# Mutating a minibinder against a WG repeat-containing protein

The target was a WG repeat-containing protein from Bacteroidales.

Target sequence: MKHFILSLLLLASGLSVWAEYPRPSQAVNGKYGYYSSTGNVEIRPRYDNALDFREGFAPVEIRGKWGFINLQGRTIAKCQYQEVRNFNYGYAVVRKDNKWGVIDTDGKEVVPCVFDDLGQLSDVTSVVKKYTPVVGEQALQLQQDSVAAK

Starting binder: MSRSKNILSNENGIKLIIVVVPSKDQAKRFIAALKARGLDVTVELLEEGADEDDMGDEPPDTVYLRVTPNDLDEAVLEAAIEAYFDVVDAD

Here is the predicted structure of the unmutated complex.
Amino acid sequence: MKHFILSLLLLASGLSVWAEYPRPSQAVNGKYGYYSSTGNVEIRPRYDNALDFREGFAPVEIRGKWGFINLQGRTIAKCQYQEVRNFNYGYAVVRKDNKWGVIDTDGKEVVPCVFDDLGQLSDVTSVVKKYTPVVGEQALQLQQDSVAAK
Amino acid sequence: MSRSKNILSNENGIKLIIVVVPSKDQAKRFIAALKARGLDVTVELLEEGADEDDMGDEPPDTVYLRVTPNDLDEAVLEAAIEAYFDVVDAD
Repeated sequence: MKHFILSLLLLASGLSVWAEYPRPSQAVNGKYGYYSSTGNVEIRPRYDNALDFREGFAPVEIRGKWGFINLQGRTIAKCQYQEVRNFNYGYAVVRKDNKWGVIDTDGKEVVPCVFDDLGQLSDVTSVVKKYTPVVGEQALQLQQDSVAAK
Repeated sequence: MSRSKNILSNENGIKLIIVVVPSKDQAKRFIAALKARGLDVTVELLEEGADEDDMGDEPPDTVYLRVTPNDLDEAVLEAAIEAYFDVVDAD
């Protein structure tokens, strides 16, 4: 019988308002999976290391590199990063090739890993805005290119 | 491979372990070893085979088992862990 997180049922009954994330723990072979409070396996043990879920995503490590999974155990960012921080307000700070960058909840590097110093990402939202393309600028560039060709 | 003795508890206080067995053959030998040791446990198949998301080094025939003591005797699980390592370390 398929189990699932019962937080919605508890909320409907008035017992608890807290979402209950599965917690990381080791199987006998030392691999980390994620388990419900009832002892059910929510995400099968396959990671060398694993941290708690935050904002519906969890850092996981395979062979010394970190990535992220969602609550269904689906990989949103492959294990490629030397170091990661938890998701906070929809972004996670990551380090690759000794440079810092930022990913979104789809695992896209919305800020490429080009910063030497973590302090350059102290205001993640402001830095992300600098790297988000503006549709009007793209359209203007195409218009300028068309005029030049004529 | 790291050796861990992580024994879990469900909400009813029943102790259990999760074992990851590299092959179906080793899974059969593990179950046989549990029987040979007279361990009164229930073994449940959780999953087998590699995940569609191939990020890990798992062998393609990996088997995931849950082992639960029938008599709420936690010492049975320590013996089951020993049997697991006897099988997987024998290659």

Every structure and binding outcome here was predicted, and none was measured.

## Variant 1: S4Y, N6Y and D53T

Together, S4Y, N6Y and D53T made predicted binding far worse than in the starting design. Binder loop residues Ser4 and Asn6 had only grazed target Gln26, while Asp53, in another loop, had hydrogen-bonded to target Arg46 and Thr75. The variant could not be placed reliably on the target, so the loss could not be traced to any one mutation. The starting design remained the running best.

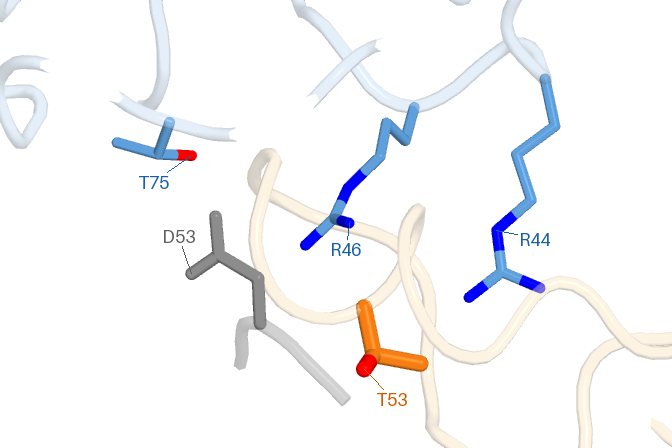
D53T laid onto the earlier pose near target Arg44, Arg46 and Thr75, with the old side chain gray, the new one orange and target residues blue. The close-ups each come from a single predicted structure, whose polar contacts are dashed; the text follows the consensus of the predictions, so the two can differ.

## Variant 2: E47W

When E47W was made, the binder was predicted to bind far better. Glu47, on binder strand 3, had formed a salt bridge with target Arg44. Trp47 gave up that charge pair but lay against both Arg44 and target Val41. The broad indole ring probably suited a surface formed by valine and the long arginine side chain. Elsewhere, binder Asn10 lost contact with target Thr38, and binder Arg66 lost its hydrogen bond to target Asn40. E47W was carried forward.

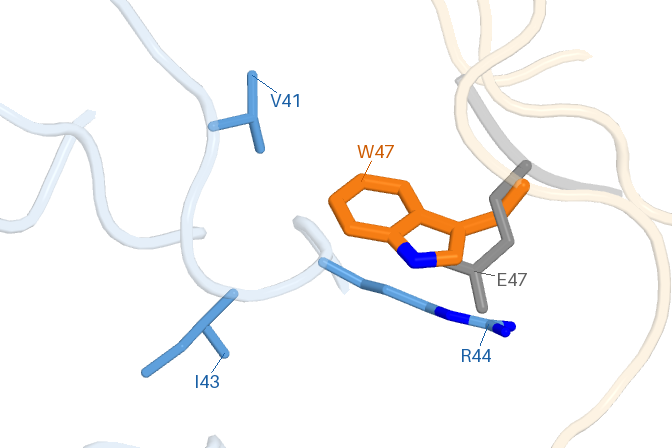
E47W with target Val41, Ile43 and Arg44.

## Variant 3: F85Y

Carrying F85Y, the modelled complex appeared about as stable as the running best. Phe85, on binder helix 2, had rested against target Val28, and tyrosine kept that contact while adding a hydrogen bond to the Val28 backbone. Binder Ser4 also bonded to that backbone, whereas binder Val20 lost contact with target Pro45. The extra bonds brought no clear net benefit, and F85Y was set aside.

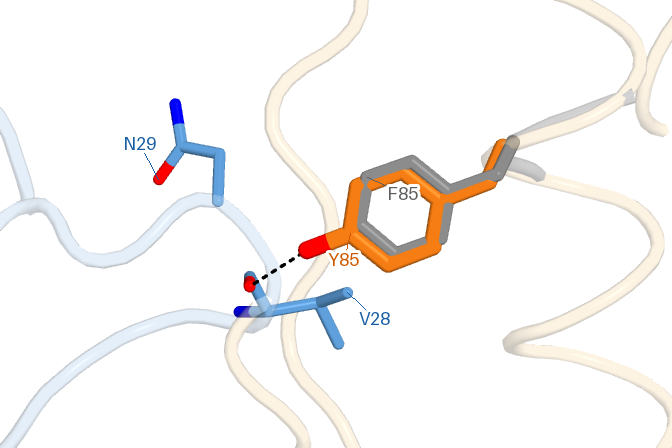
F85Y near target Val28 and Asn29, with the old binder laid onto the new pose.

## Variant 4: E11S

Against the target, the E11S form was predicted to perform on a par with the running best. Binder loop residue Glu11 had leaned on target Thr38, with a hydrogen bond joining their backbones. Ser11 only brushed target Ser37 and Thr38, which suggested that close contact here was dispensable. The running best kept Glu11.

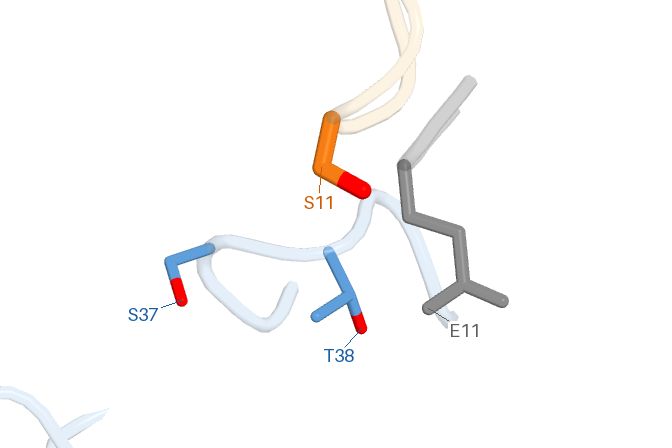
E11S near target Ser37 and Thr38, with the old binder laid onto the new pose.

## Variant 5: L8K

The complex bearing L8K was predicted to be tighter than the running best. Leu8, on binder strand 1, had sat against target Tyr35. Lys8 preserved that contact and added hydrogen bonds to target Ser25 and the backbone of target Gln26. Lysine's hydrocarbon stem probably stood in for leucine while its amino group reached polar partners. Binder Trp47 also gained contact with target Glu42, while binder Leu46 left target Val41. L8K joined E47W in the running best.

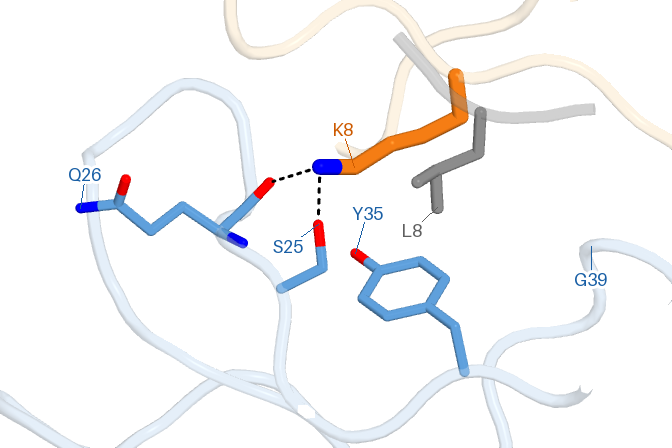
L8K with target Ser25, Gln26, Tyr35 and Gly39.

## Variant 6: F85Y

F85Y, now in the binder containing Lys8, left predicted binding essentially as it was. Binder Tyr85 again kept the ring contact with target Val28 and hydrogen-bonded to its backbone. That bond may only have repaid the cost of taking the hydroxyl out of water. The mutation was not kept.

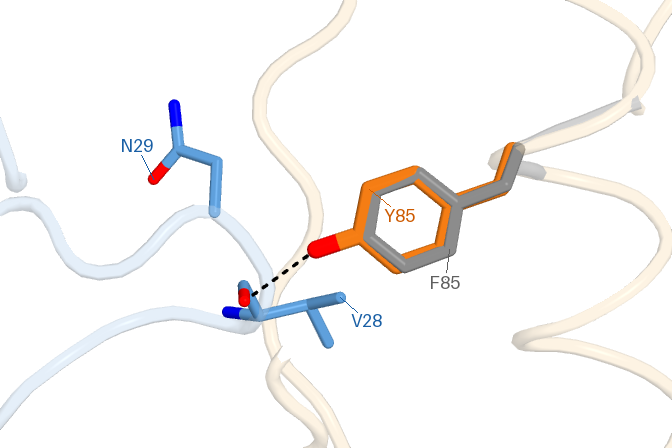
F85Y beside target Val28 and Asn29, with the old binder superimposed on the new pose.

## Variant 7: I18L, W47Q and D53Q

The combination of I18L, W47Q and D53Q made computed binding far worse. Ile18, on binder strand 2, had nestled against target Ala27 and Tyr35 and shared a backbone hydrogen bond with target Val28. Binder Trp47 had covered target Val41, Glu42 and Arg44, and binder Asp53 had engaged target Arg46, Arg74 and Thr75. No dependable pose emerged. Removing the tryptophan plausibly contributed, but its effect was not isolated, and all three mutations were dropped.

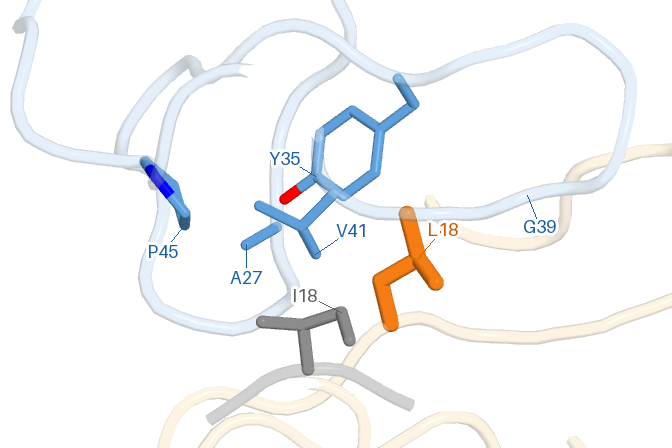
I18L with target Ala27, Tyr35, Val41 and Pro45.

## Variant 8: R66K

With R66K, the binder was expected to bind about equally well. Arg66, on binder strand 4, had only skimmed target Asn40 and Val41, and Lys66 made no lasting contact. Binder Glu58 gained contact with target Arg46. Exchanging positive side chains at the edge of the interface apparently mattered little, and Arg66 stayed.

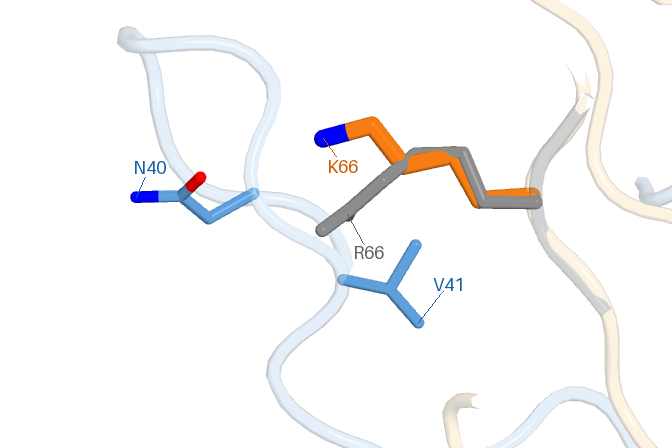
R66K with target Asn40 and Val41.

## Variant 9: D53N

Carrying D53N, the predicted complex appeared about as stable as the running best. Binder Asp53 had touched target Arg74 and Thr75 and hydrogen-bonded to target Arg46 and the Thr75 backbone. Asn53 stayed against Arg74 but bonded to the backbone of target Gly73 instead. Binder Glu58 gained contact with target Arg46, and binder Asp57 lost contact with target Ile62. The loop seemed able to accommodate a neutral residue of similar size. D53N was not adopted.

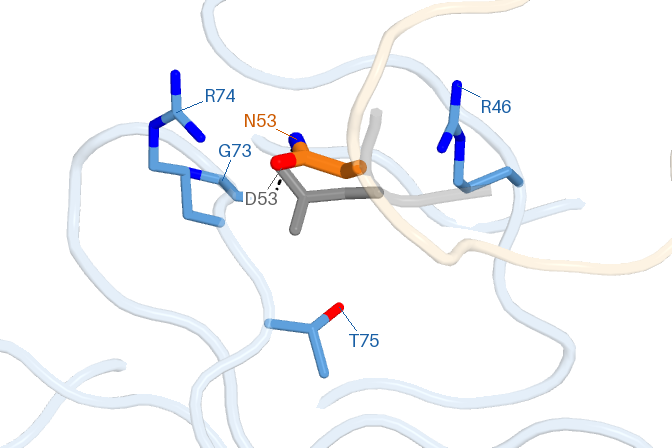
D53N with target Arg46, Gly73, Arg74 and Thr75.

## Variant 10: E11L

The E11L form performed far worse than the running best in the prediction. Binder Glu11 had held target Thr38, whereas Leu11 found no stable partner. Binder Asn6 lost its hydrogen bond to target Ala27, and binder Lys8 lost those to target Ser25 and Gln26. New contacts from binder Leu46 and Glu52, to target Val41 and Arg74 respectively, did not compensate. Because serine had been tolerated with little Thr38 contact, the likelier cause was that a hydrophobic side chain unsettled the neighbouring binder segment. E11L was discarded.

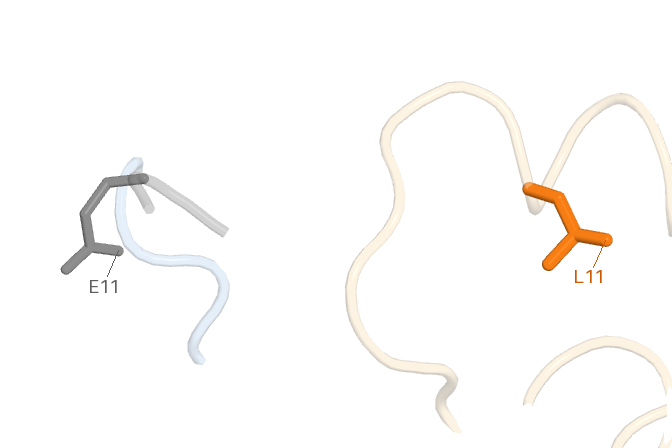
E11L with the old binder laid onto the new pose and no target residue close enough to draw.

## Variant 11: E11L, I18L and D53N

The complex bearing E11L, I18L and D53N was predicted to be far looser. The pose shifted, and binder position 11 moved from target Thr38 to Tyr35. Binder Leu18 kept the contacts of isoleucine and added target Val41 and Pro45, while binder Asn53 retained only its backbone bond to target Arg46. Despite other new contacts, the hydrogen bonds from binder Asn6 and Lys8 vanished again. E11L had done that alone and was the likeliest cause, though I18L could not be cleared. The running best was unchanged.

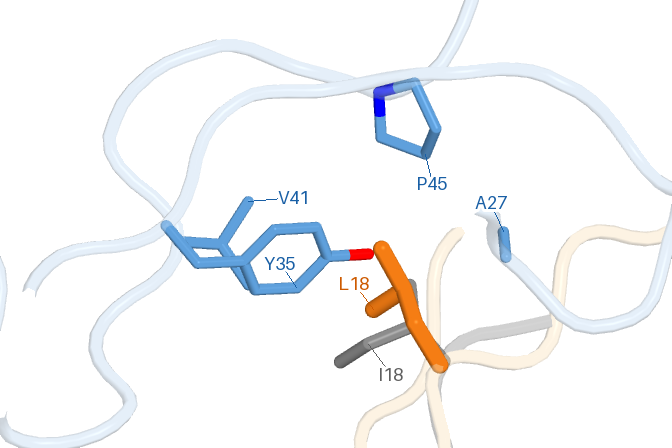
I18L beside target Ala27, Tyr35, Val41 and Pro45.

## Variant 12: V19L, D57S and F85Y

V19L, D57S and F85Y together strengthened predicted binding. Leu19, on binder strand 2, lay against target Val28 as valine had, and binder Tyr85 again added its bond to the Val28 backbone. Binder loop residue Asp57 had touched target Ile62; Ser57 kept that contact, reached target Arg46 and hydrogen-bonded to its backbone. The binder backbone gained a bond from Gly56 to target Arg63 and lost the one from Asp53 to target Arg46.

F85Y alone had made no clear difference, so the gain probably involved D57S, V19L or the combination. The smaller serine may have let the loop settle closer. All three were carried forward.

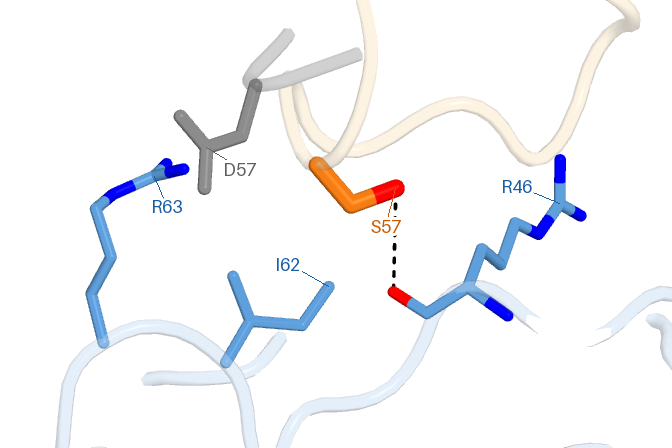
D57S with target Arg46, Ile62 and Arg63.

## Variant 13: I18Q

I18Q made predicted binding far worse. Binder Ile18 had fitted against target Ala27 and Tyr35 while pairing its backbone with target Val28. The variant had no trustworthy pose, so its contacts could not be read. A polar amide was probably a poor match for this hydrophobic patch, and glutamine also favors strands less than isoleucine does. Ile18 was retained.

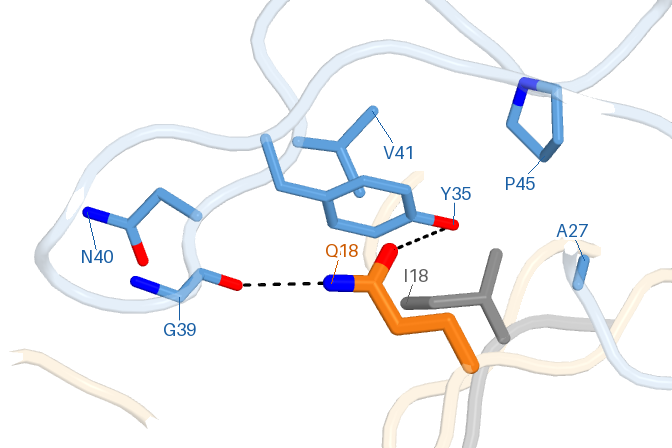
I18Q with target Ala27, Tyr35, Val41 and Pro45.

## Variant 14: M55E

When M55E was made, the binder was predicted to bind about as well as before. Binder loop residue Met55 had touched target Ile62, Thr75, Lys78 and Cys79, with a backbone bond to target Arg63. Glu55 kept all but the Thr75 contact and added a hydrogen bond to the Cys79 backbone. Binder Ser57 and Glu58 also gained interactions with target Arg46. These gains may have offset the reduced hydrophobic contact. Met55 stayed.

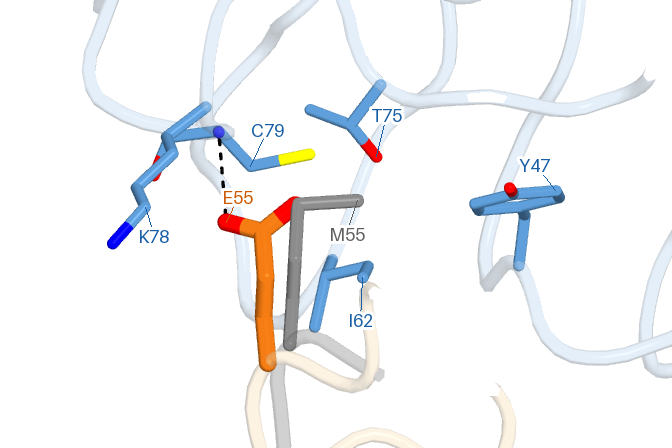
M55E with target Tyr47, Ile62, Thr75, Lys78 and Cys79.

## Variant 15: K8L

Carrying K8L, the modelled complex appeared less stable than the running best. Binder Leu8 still met target Tyr35 but lacked lysine's hydrogen bonds to target Ser25 and Gln26. Among other shifts, binder Asn6 lost packing against target Ala27, and the backbone bond of binder Glu11 moved from target Thr38 to Ser37. The reversal supported the inference that lysine's polar tip mattered, and Lys8 was kept.

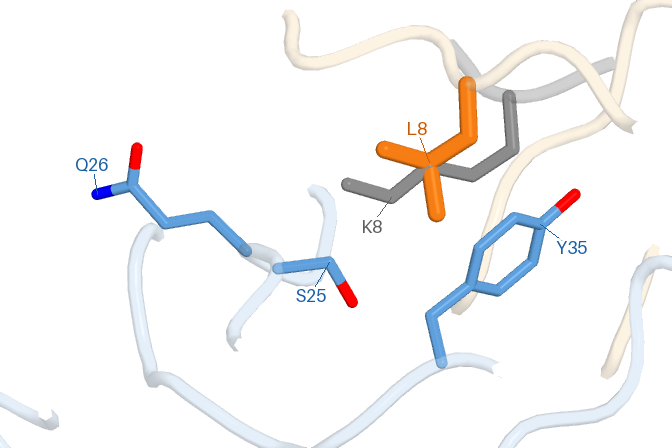
K8L with target Ser25, Gln26 and Tyr35.

## The resulting design

Variant 12 was the best overall. It carried L8K, V19L, E47W, D57S and F85Y, had a confidently modelled interface, and was predicted to bind far better than the starting design.

Final binder: MSRSKNIKSNENGIKLIILVVPSKDQAKRFIAALKARGLDVTVELLWEGADEDDMGSEPPDTVYLRVTPNDLDEAVLEAAIEAYYDVVDAD

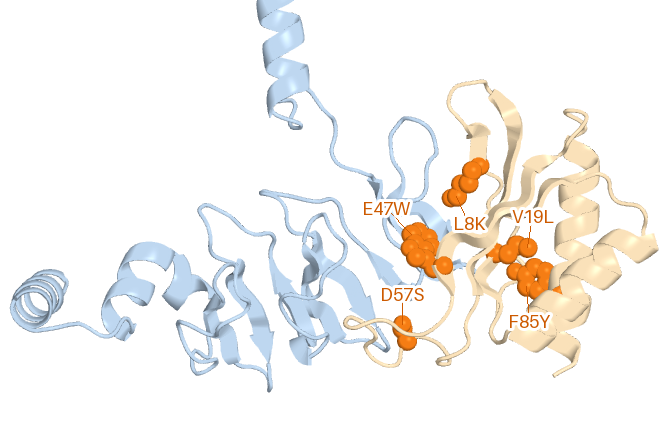
The whole final complex, with the target pale blue, the binder pale orange and side chains that differ from the start as orange spheres.

## What the predictions favored

The clearest preferences were for a large aromatic, tryptophan, at binder position 47, over target Val41, Glu42 and Arg44, and for lysine at binder position 8, lying along target Tyr35 and bonding to target Ser25 and Gln26. The predictions also favored keeping hydrophobic binder Ile18 against target Ala27 and Tyr35. Binder Ile17, Leu19, Ile81, Tyr84 and Tyr85 surrounded target Val28, with phenylalanine and tyrosine performing alike at position 85.

An acidic binder loop complemented the target's arginines, with Asp51 pairing with target Arg44 and Arg46, and Glu52 and Asp53 with target Arg74. Binder Ser57 and Leu19 were favored only as part of a combination, while E11S, D53N, M55E and R66K were each tolerated without benefit.

In the binder, the predictions argued against glutamine at position 18, leucine at 11 and a return to leucine at 8. They also disfavored S4Y with N6Y and D53T, and I18L with W47Q and D53Q, although no single cause was isolated in either set.